Fitting a minibinder to an Fe-S cluster assembly protein

This site asks a binder to cover greasy side chains while accommodating the polar and charged groups between them. Burying a nonpolar surface is generally favourable, but burying a polar group costs it its water, a loss that a well-placed partner must repay. The target is a bacterial SUF system NifU family Fe-S cluster assembly protein, and the binder is a helical miniprotein of 78 residues. All structures and binding effects here are computed rather than measured, and may be mistaken.

Target sequence: MSLEGLYQEIILDHYKAPRNRGSVENPDIDIFESNPLCGDEIRIQAKLDGRTIQDIRFEGKGCSISLASASMMTEALKGHAHDHAHKYIDGIKAMMHGEDKLNDEELGDMEALKGVADFPARVKCALLAWTTLEKALNDRAARKG

Starting binder: EEERRRRRNEELFRRGRELVAEFRRAKERGEELSEATVREIIRIAKELMPESPEFNEAFDELLEVTAEYQREARRRRQ

Backbone model:
Amino acid sequence: MSLEGLYQEIILDHYKAPRNRGSVENPDIDIFESNPLCGDEIRIQAKLDGRTIQDIRFEGKGCSISLASASMMTEALKGHAHDHAHKYIDGIKAMMHGEDKLNDEELGDMEALKGVADFPARVKCALLAWTTLEKALNDRAARKG
Amino acid sequence: EEERRRRRNEELFRRGRELVAEFRRAKERGEELSEATVREIIRIAKELMPESPEFNEAFDELLEVTAEYQREARRRRQ
């Protein structure tokens, strides 16, 4: 019996052995958000080289879903352009509503999050890192003239 | 309503912890957990709100138990 497409082993791996956990020296992006309903917290720091995310790291507190999602996000976006980040942010948001905007190759380990749509209480946990980064990218774009 | 939601979440938390304990005791004795119990674990995992670190720990335990159950189920099929 399964949790309807939630890949617990992959989620628990990212939770127990998070990729890119830590901080970035002299970050270009440094943003902190919390979910006021549950108290999950995340800090995302990133170093940019032009429009490329040279390094990206996170710290946080929360359930296994929120921390695993953050781990997956940093792994997926490190070394890639801002447009890549927006594409994946939109893709993960769509996935929470049952839409497949990213293919299996693009998803990688993030495919493990598809089943979170069946856990309504955890959807915001899965999205916290992604919406936090989106806010930082949008805020930065608004300031650059 | 917020108070009704809080009371329900506390009940899910207590029940989830009982079922995790039941699973662990059955495993220590080499016993198979009933499918009804596993189904209840899954239901609680789907509904338990992330209202505190303690509730998140309970959710994480439910997730680990289901992963372990699936591994054991795969072994039995072989």

The site combines target helices carrying Q8, L12, K16, S64 and R122 with loops carrying C38, C63 and F119. The binder meets it with its second helix, its third helix and the loop between them. Every substitution is in the binder, and each trial is compared with the working design, the best one so far.

Problem 1. True or false: relative to the starting design, E64V would favour binding.

Solution. False; predicted binding is about the same. On the third helix, E64 lies against target L12 and forms a salt bridge with target K16. Valine keeps the nonpolar contact but has no charge to offer the lysine. The salt bridge appears dispensable, perhaps because water competes for both charges. The starting design stays.

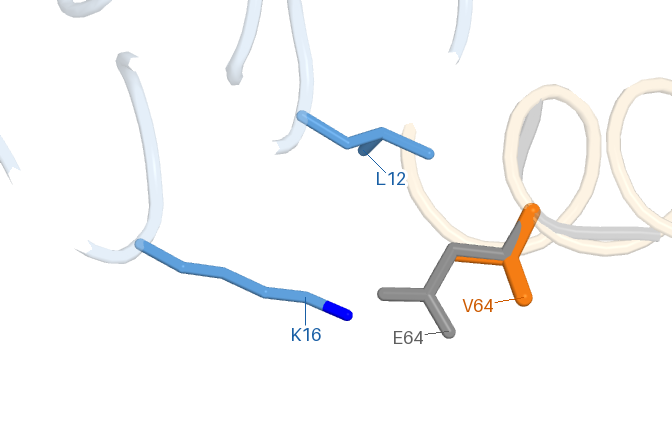
E64V beside target L12 and K16, with the old side chain in gray, the new one in orange and target residues in blue. The close-ups each come from a single predicted structure, whose polar contacts are dashed; only those that persist from model to model count as bonds in the text.

Problem 2. Should we worry that V38Q/E64Q might damage binding?

Solution. Yes, binding is predicted to worsen. V38, on the second helix, rests on target M1, which glutamine only grazes. Q64 gives up the salt bridge and most of the contact with target L12, and binder D60 loses its hydrogen bond to target Y15. Thinner nonpolar contact may be the cause, but neither substitution can be blamed alone. The pair is dropped.

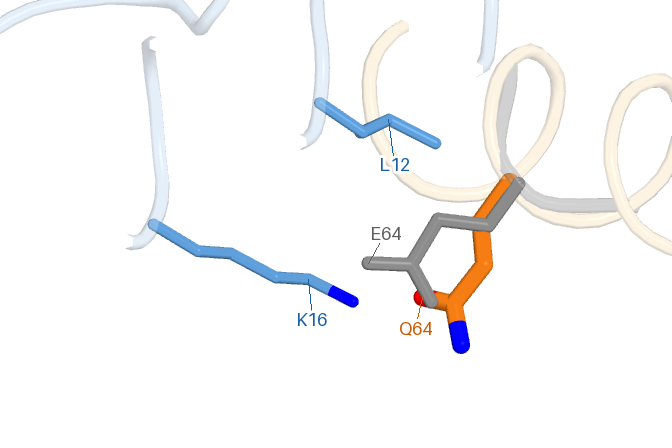
E64Q with target L12 and K16.

Problem 3. Would E28A hurt the binder's hold on the target?

Solution. No, the prediction shows no real effect. This first-helix position makes no lasting target contact as glutamate or alanine. Elsewhere, binder V38 slips off target M1 at no apparent cost. E28 stays.

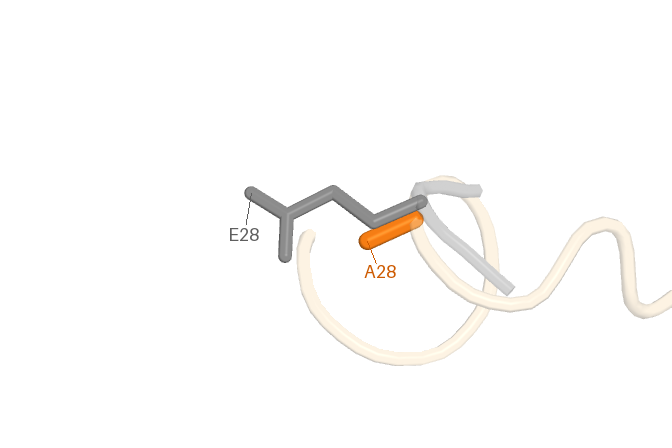
E28A, with no target residue near enough to draw.

Problem 4. Is Q70E an upgrade?

Solution. No, it is predicted to be a sideways move. On the third helix, Q70 hydrogen bonds to target Q8. Glutamate instead lies against target S2 and accepts a hydrogen bond from the backbone of target L3. One polar contact seems to replace another of similar worth, and Q70 stays.

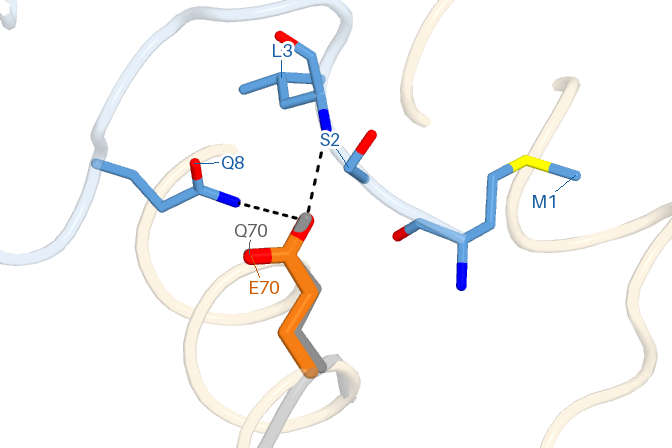
Q70E among target M1, S2, L3 and Q8.

Problem 5. Is binding lost with I42L/T66H?

Solution. No, predicted binding improves. On the second helix, I42 touches target M1 and L3, whereas leucine, branched farther from the backbone, meets the ring of target F119. On the third helix, histidine keeps threonine's hydrogen bond to target Q8 and leans on that residue instead of L3.

Binder L63 also gains contact with target F119, K46 with target D118 and D60 with target C63, while V38 leaves target M1. Shifting the packing from the target's chain end toward F119 may give a firmer seat, though the credit cannot be divided between the substitutions. Both enter the working design.

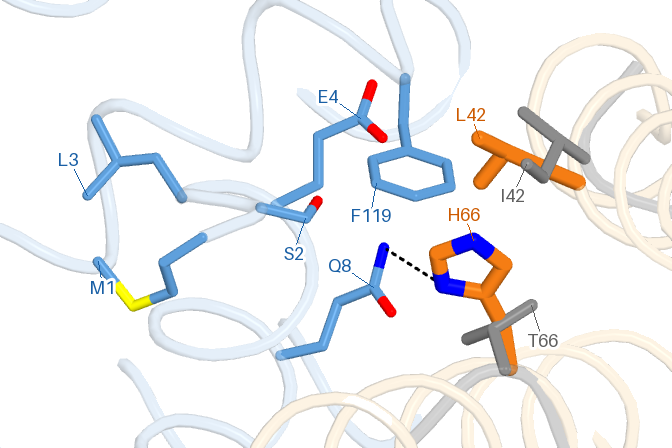
I42L/T66H with target M1, L3, Q8 and F119.

Problem 6. Comment on whether L63V/E64L favours or disfavours binding.

Solution. It strongly disfavours binding in the prediction. L63, on the third helix, fits against target Q8, L12 and F119, and E64 touches target L12 and K16. Neither replacement holds a steady contact. The binder shifts, pulling its K46 off target D118 and its D60 off target C63 and S64. Valine may be too short to span leucine's space, although this pair alone cannot establish that. Neither is kept.

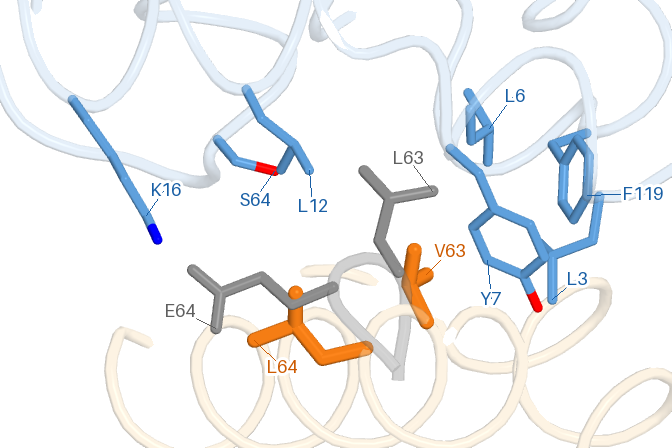
L63V/E64L with target residues including L12, K16 and F119.

Problem 7. True or false: relative to the working design, L63N would favour binding.

Solution. False; predicted binding is far worse. Leucine's contacts with target Q8, L12 and F119 give way to a model too uncertain to place the binder, so no new contacts can be described. Asparagine is close to leucine in size but polar, which suggests that this patch needs a substantial nonpolar surface. L63 stays.

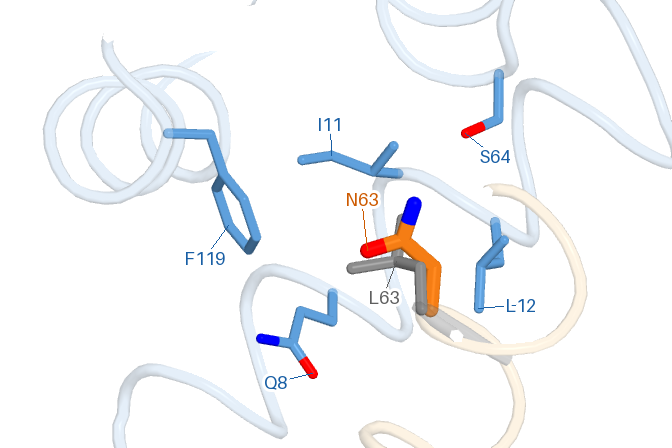
L63N laid onto the earlier design's pose, near target Q8, I11, L12, S64 and F119.

Problem 8. Is there reason to fear that A45S spoils binding?

Solution. No, it seems to leave predicted binding alone. A45, on the second helix, sits against target F119. The more polar serine only brushes the ring, and binder L42 loses its contact there too. Why these losses cost so little is unclear. A45 stays.

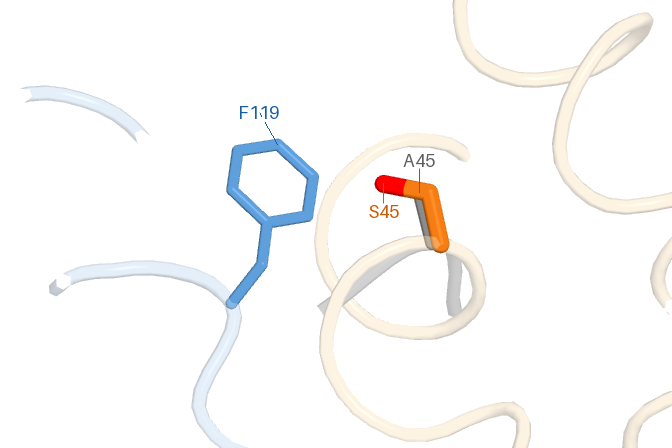
A45S beside target F119.

Problem 9. Would R43E weaken the binder's grip?

Solution. No, little change is expected. Neither arginine nor glutamate engages the target steadily from this second-helix position, so the reversed charge probably faces water. The working design is unchanged.

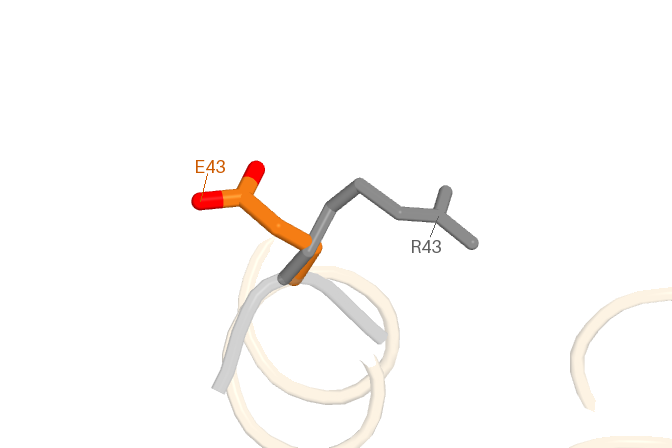
R43E, with no target residue within drawing range.

Problem 10. Does R77W count as an upgrade?

Solution. No, it is a predicted downgrade. Near the end of the third helix, R77 just reaches target M1, while tryptophan finds no stable partner. So faint a lost contact does not explain the result, though a large ring left exposed could contribute. R77 stays.

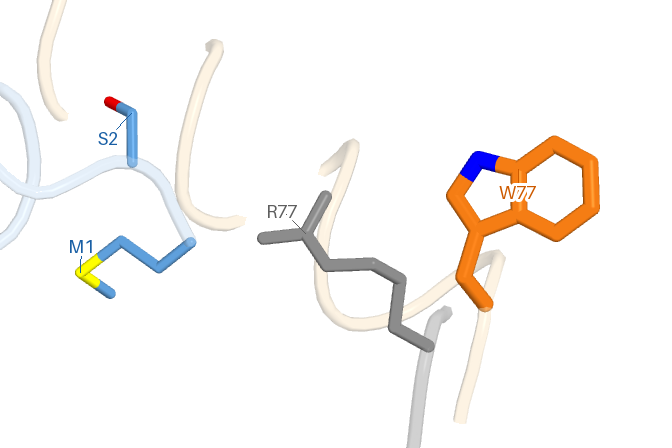
R77W near target M1 and S2.

Problem 11. Does M49E cost the design any binding?

Solution. No, the prediction is a gain. In the loop between the second and third helices, M49 lies against target A121. Glutamate only skims target A121 and R122 and forms no salt bridge, so the contacts do not account for the improvement. A polar side chain may simply suit this loop position better. M49E joins the working design.

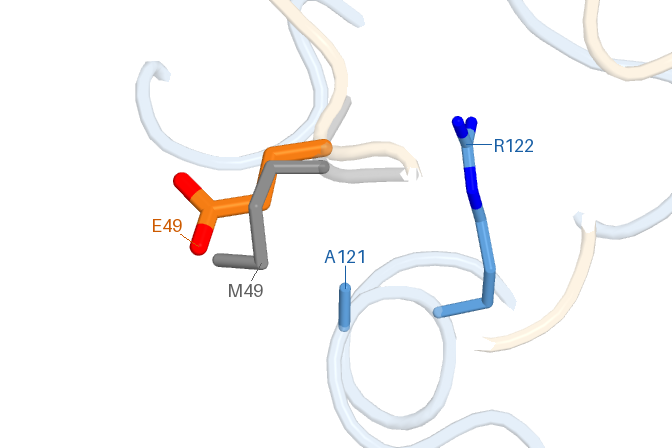
M49E with target A121 and R122.

Problem 12. Does N56Y favour or disfavour binding?

Solution. It is predicted to disfavour binding heavily. On the third helix, N56 touches target C63 and hydrogen bonds to target R122. Tyrosine spreads over target C38, D40, G62 and C63, hydrogen bonding to the D40 side chain and the backbone of C38, G39 and D40. The bond to R122 disappears, however. That loss, or the crowding of a ring into a polar corner, may outweigh all the new contacts. N56 stays.

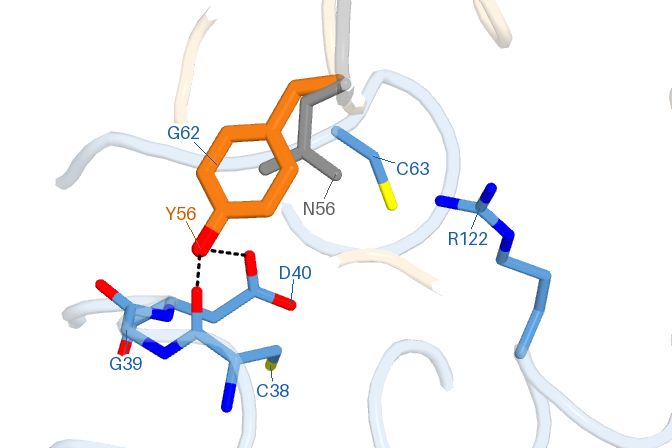
N56Y among target C38, G39, D40, G62, C63 and R122.

Problem 13. True or false: N56Q/Q70H would bind better than the working design.

Solution. False; the two are predicted to bind about equally. Glutamine preserves asparagine's contact with target C63 and hydrogen bond to target R122, and adds one to target D40. Q70, which now hydrogen bonds to target S2 and touches G5, becomes a histidine that hardly reaches S2. Binder D60 loses its bond to target Y15. Gains and losses could cancel, but the result fits the idea that position 56 suits an amide able to reach R122. The pair is not kept.

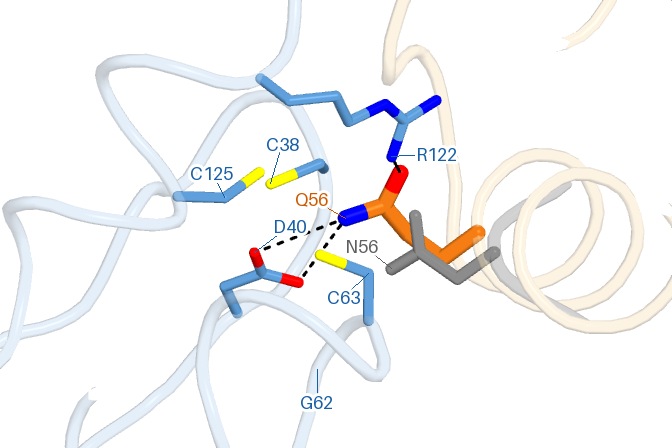
N56Q with target residues including D40, C63 and R122.

Problem 14. Should we worry about what E64L does to binding?

Solution. No, predicted binding holds steady. Like valine, leucine keeps the contact with target L12 and gives up the salt bridge to target K16. This points to L63V as the likely culprit in trial 6, although the working design has since changed at position 49. E64 stays.

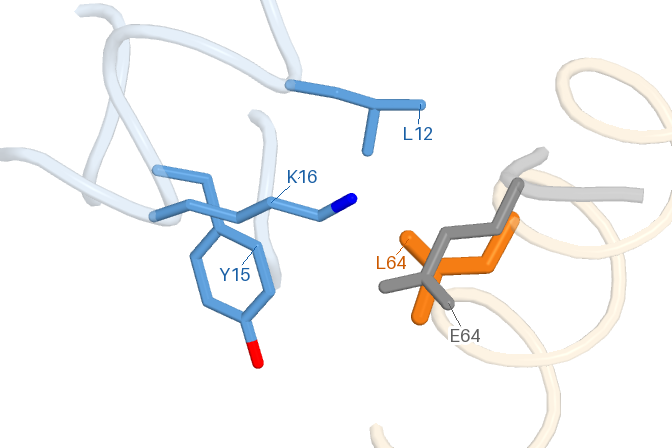
E64L beside target L12, Y15 and K16.

Problem 15. Would L42K hurt binding?

Solution. Yes, it is predicted to hurt. Leucine rests on target F119, whereas lysine turns to target E4 and forms a salt bridge. Binder E64 also loses touch with target L12. The new charge pair apparently makes a poor trade for nonpolar packing, so L42 stays.

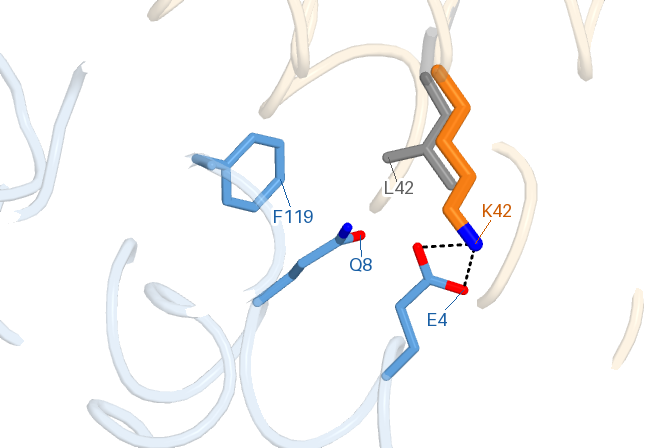
L42K with target E4, Q8 and F119.

Problem 16. Is D60Q an upgrade?

Solution. No, the prediction is a step down. From the third helix, D60 hydrogen bonds to target Y15 and to both the side chain and backbone of target S64, while touching target C63. Glutamine still touches Y15 and S64 but makes none of those bonds. Aspartate's short reach and charged oxygens probably fit these donors better than a longer, neutral amide does. D60 stays.

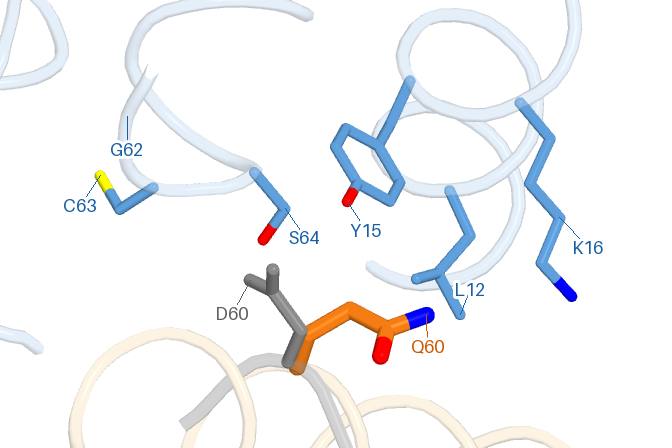
D60Q near target residues including Y15, C63 and S64.

Problem 17. Is binding lost with E49K?

Solution. No, it is preserved in the prediction. Lysine, like glutamate, makes only glancing contact with target A121 and R122. Since the opposite charge does about as well, attraction to R122 is unlikely to explain the gain in trial 11. E49 stays.

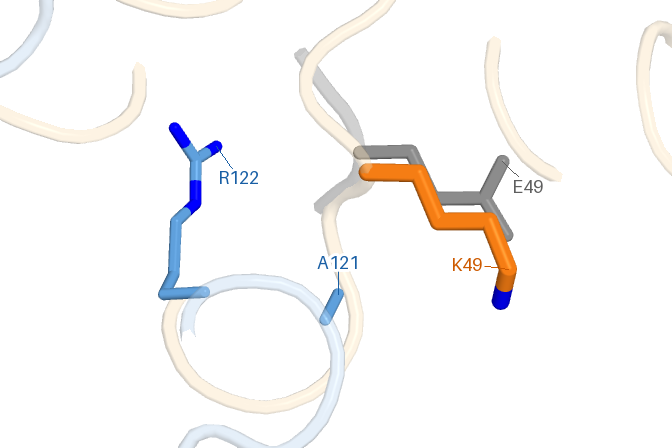
E49K with target A121 and R122.

Problem 18. Comment on how L63Y affects binding.

Solution. It favours binding in the prediction. Tyrosine keeps leucine's contacts with target Q8, L12 and F119, extends to target I11, and adds a hydrogen bond to Q8 involving backbone. Binder A67 settles against Q8 as well, while D60 loses its bond to target Y15. The ring probably fills this patch more fully, offering the nonpolar bulk that valine and asparagine lack. L63Y joins the working design.

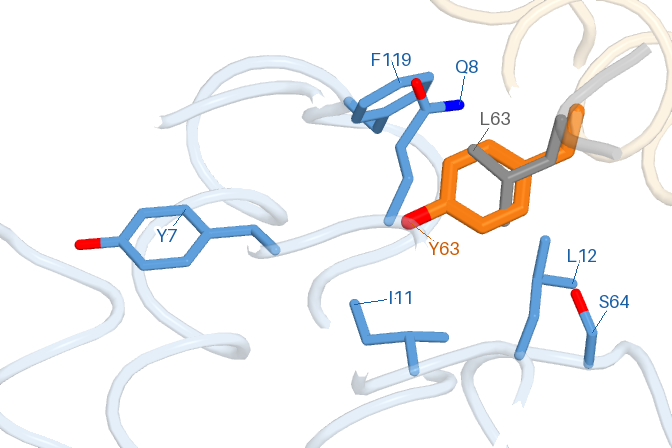
L63Y among target Y7, Q8, I11, L12, S64 and F119.

The best design overall carries I42L/M49E/L63Y/T66H. It is predicted to bind far better than the starting design, and its interface is modelled with confidence.

Final binder: EEERRRRRNEELFRRGRELVAEFRRAKERGEELSEATVREILRIAKELEPESPEFNEAFDELYEVHAEYQREARRRRQ

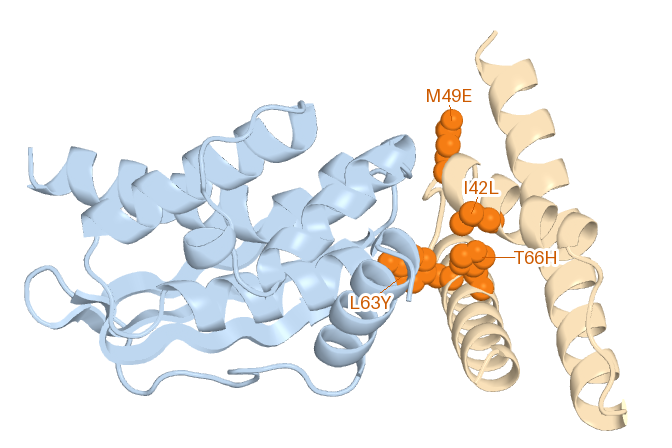
The whole final complex, with the target in pale blue, the binder in pale orange and the side chains changed from the start as orange spheres.

The predictions favour a binder that covers the patch formed by target Q8, I11, L12 and F119. Binder position 63 does best with tyrosine among the residues tried, and leucine at 42 covers F119 alongside it. H66, which arrived together with L42, hydrogen bonds to target Q8. Binder F59 lies against target I65, F119 and R122, and P50 against target C38, R122 and C125, though neither was varied.

Beside this packing, the predictions favour compact polar partners: aspartate at binder position 60 for target S64, and an amide at 56 for target R122. Position 49 accepts a polar side chain of either charge, and positions 28, 43, 45, 64 and 70 tolerate the single substitutions tried. The choices to avoid are a small or polar aliphatic residue at 63, tyrosine at 56, glutamine at 60, lysine at 42, tryptophan at 77 and paired glutamines at 38 and 64. In these models, a well-filled nonpolar patch and precisely placed hydrogen bonds appear to be worth more than salt bridges to target E4 or K16.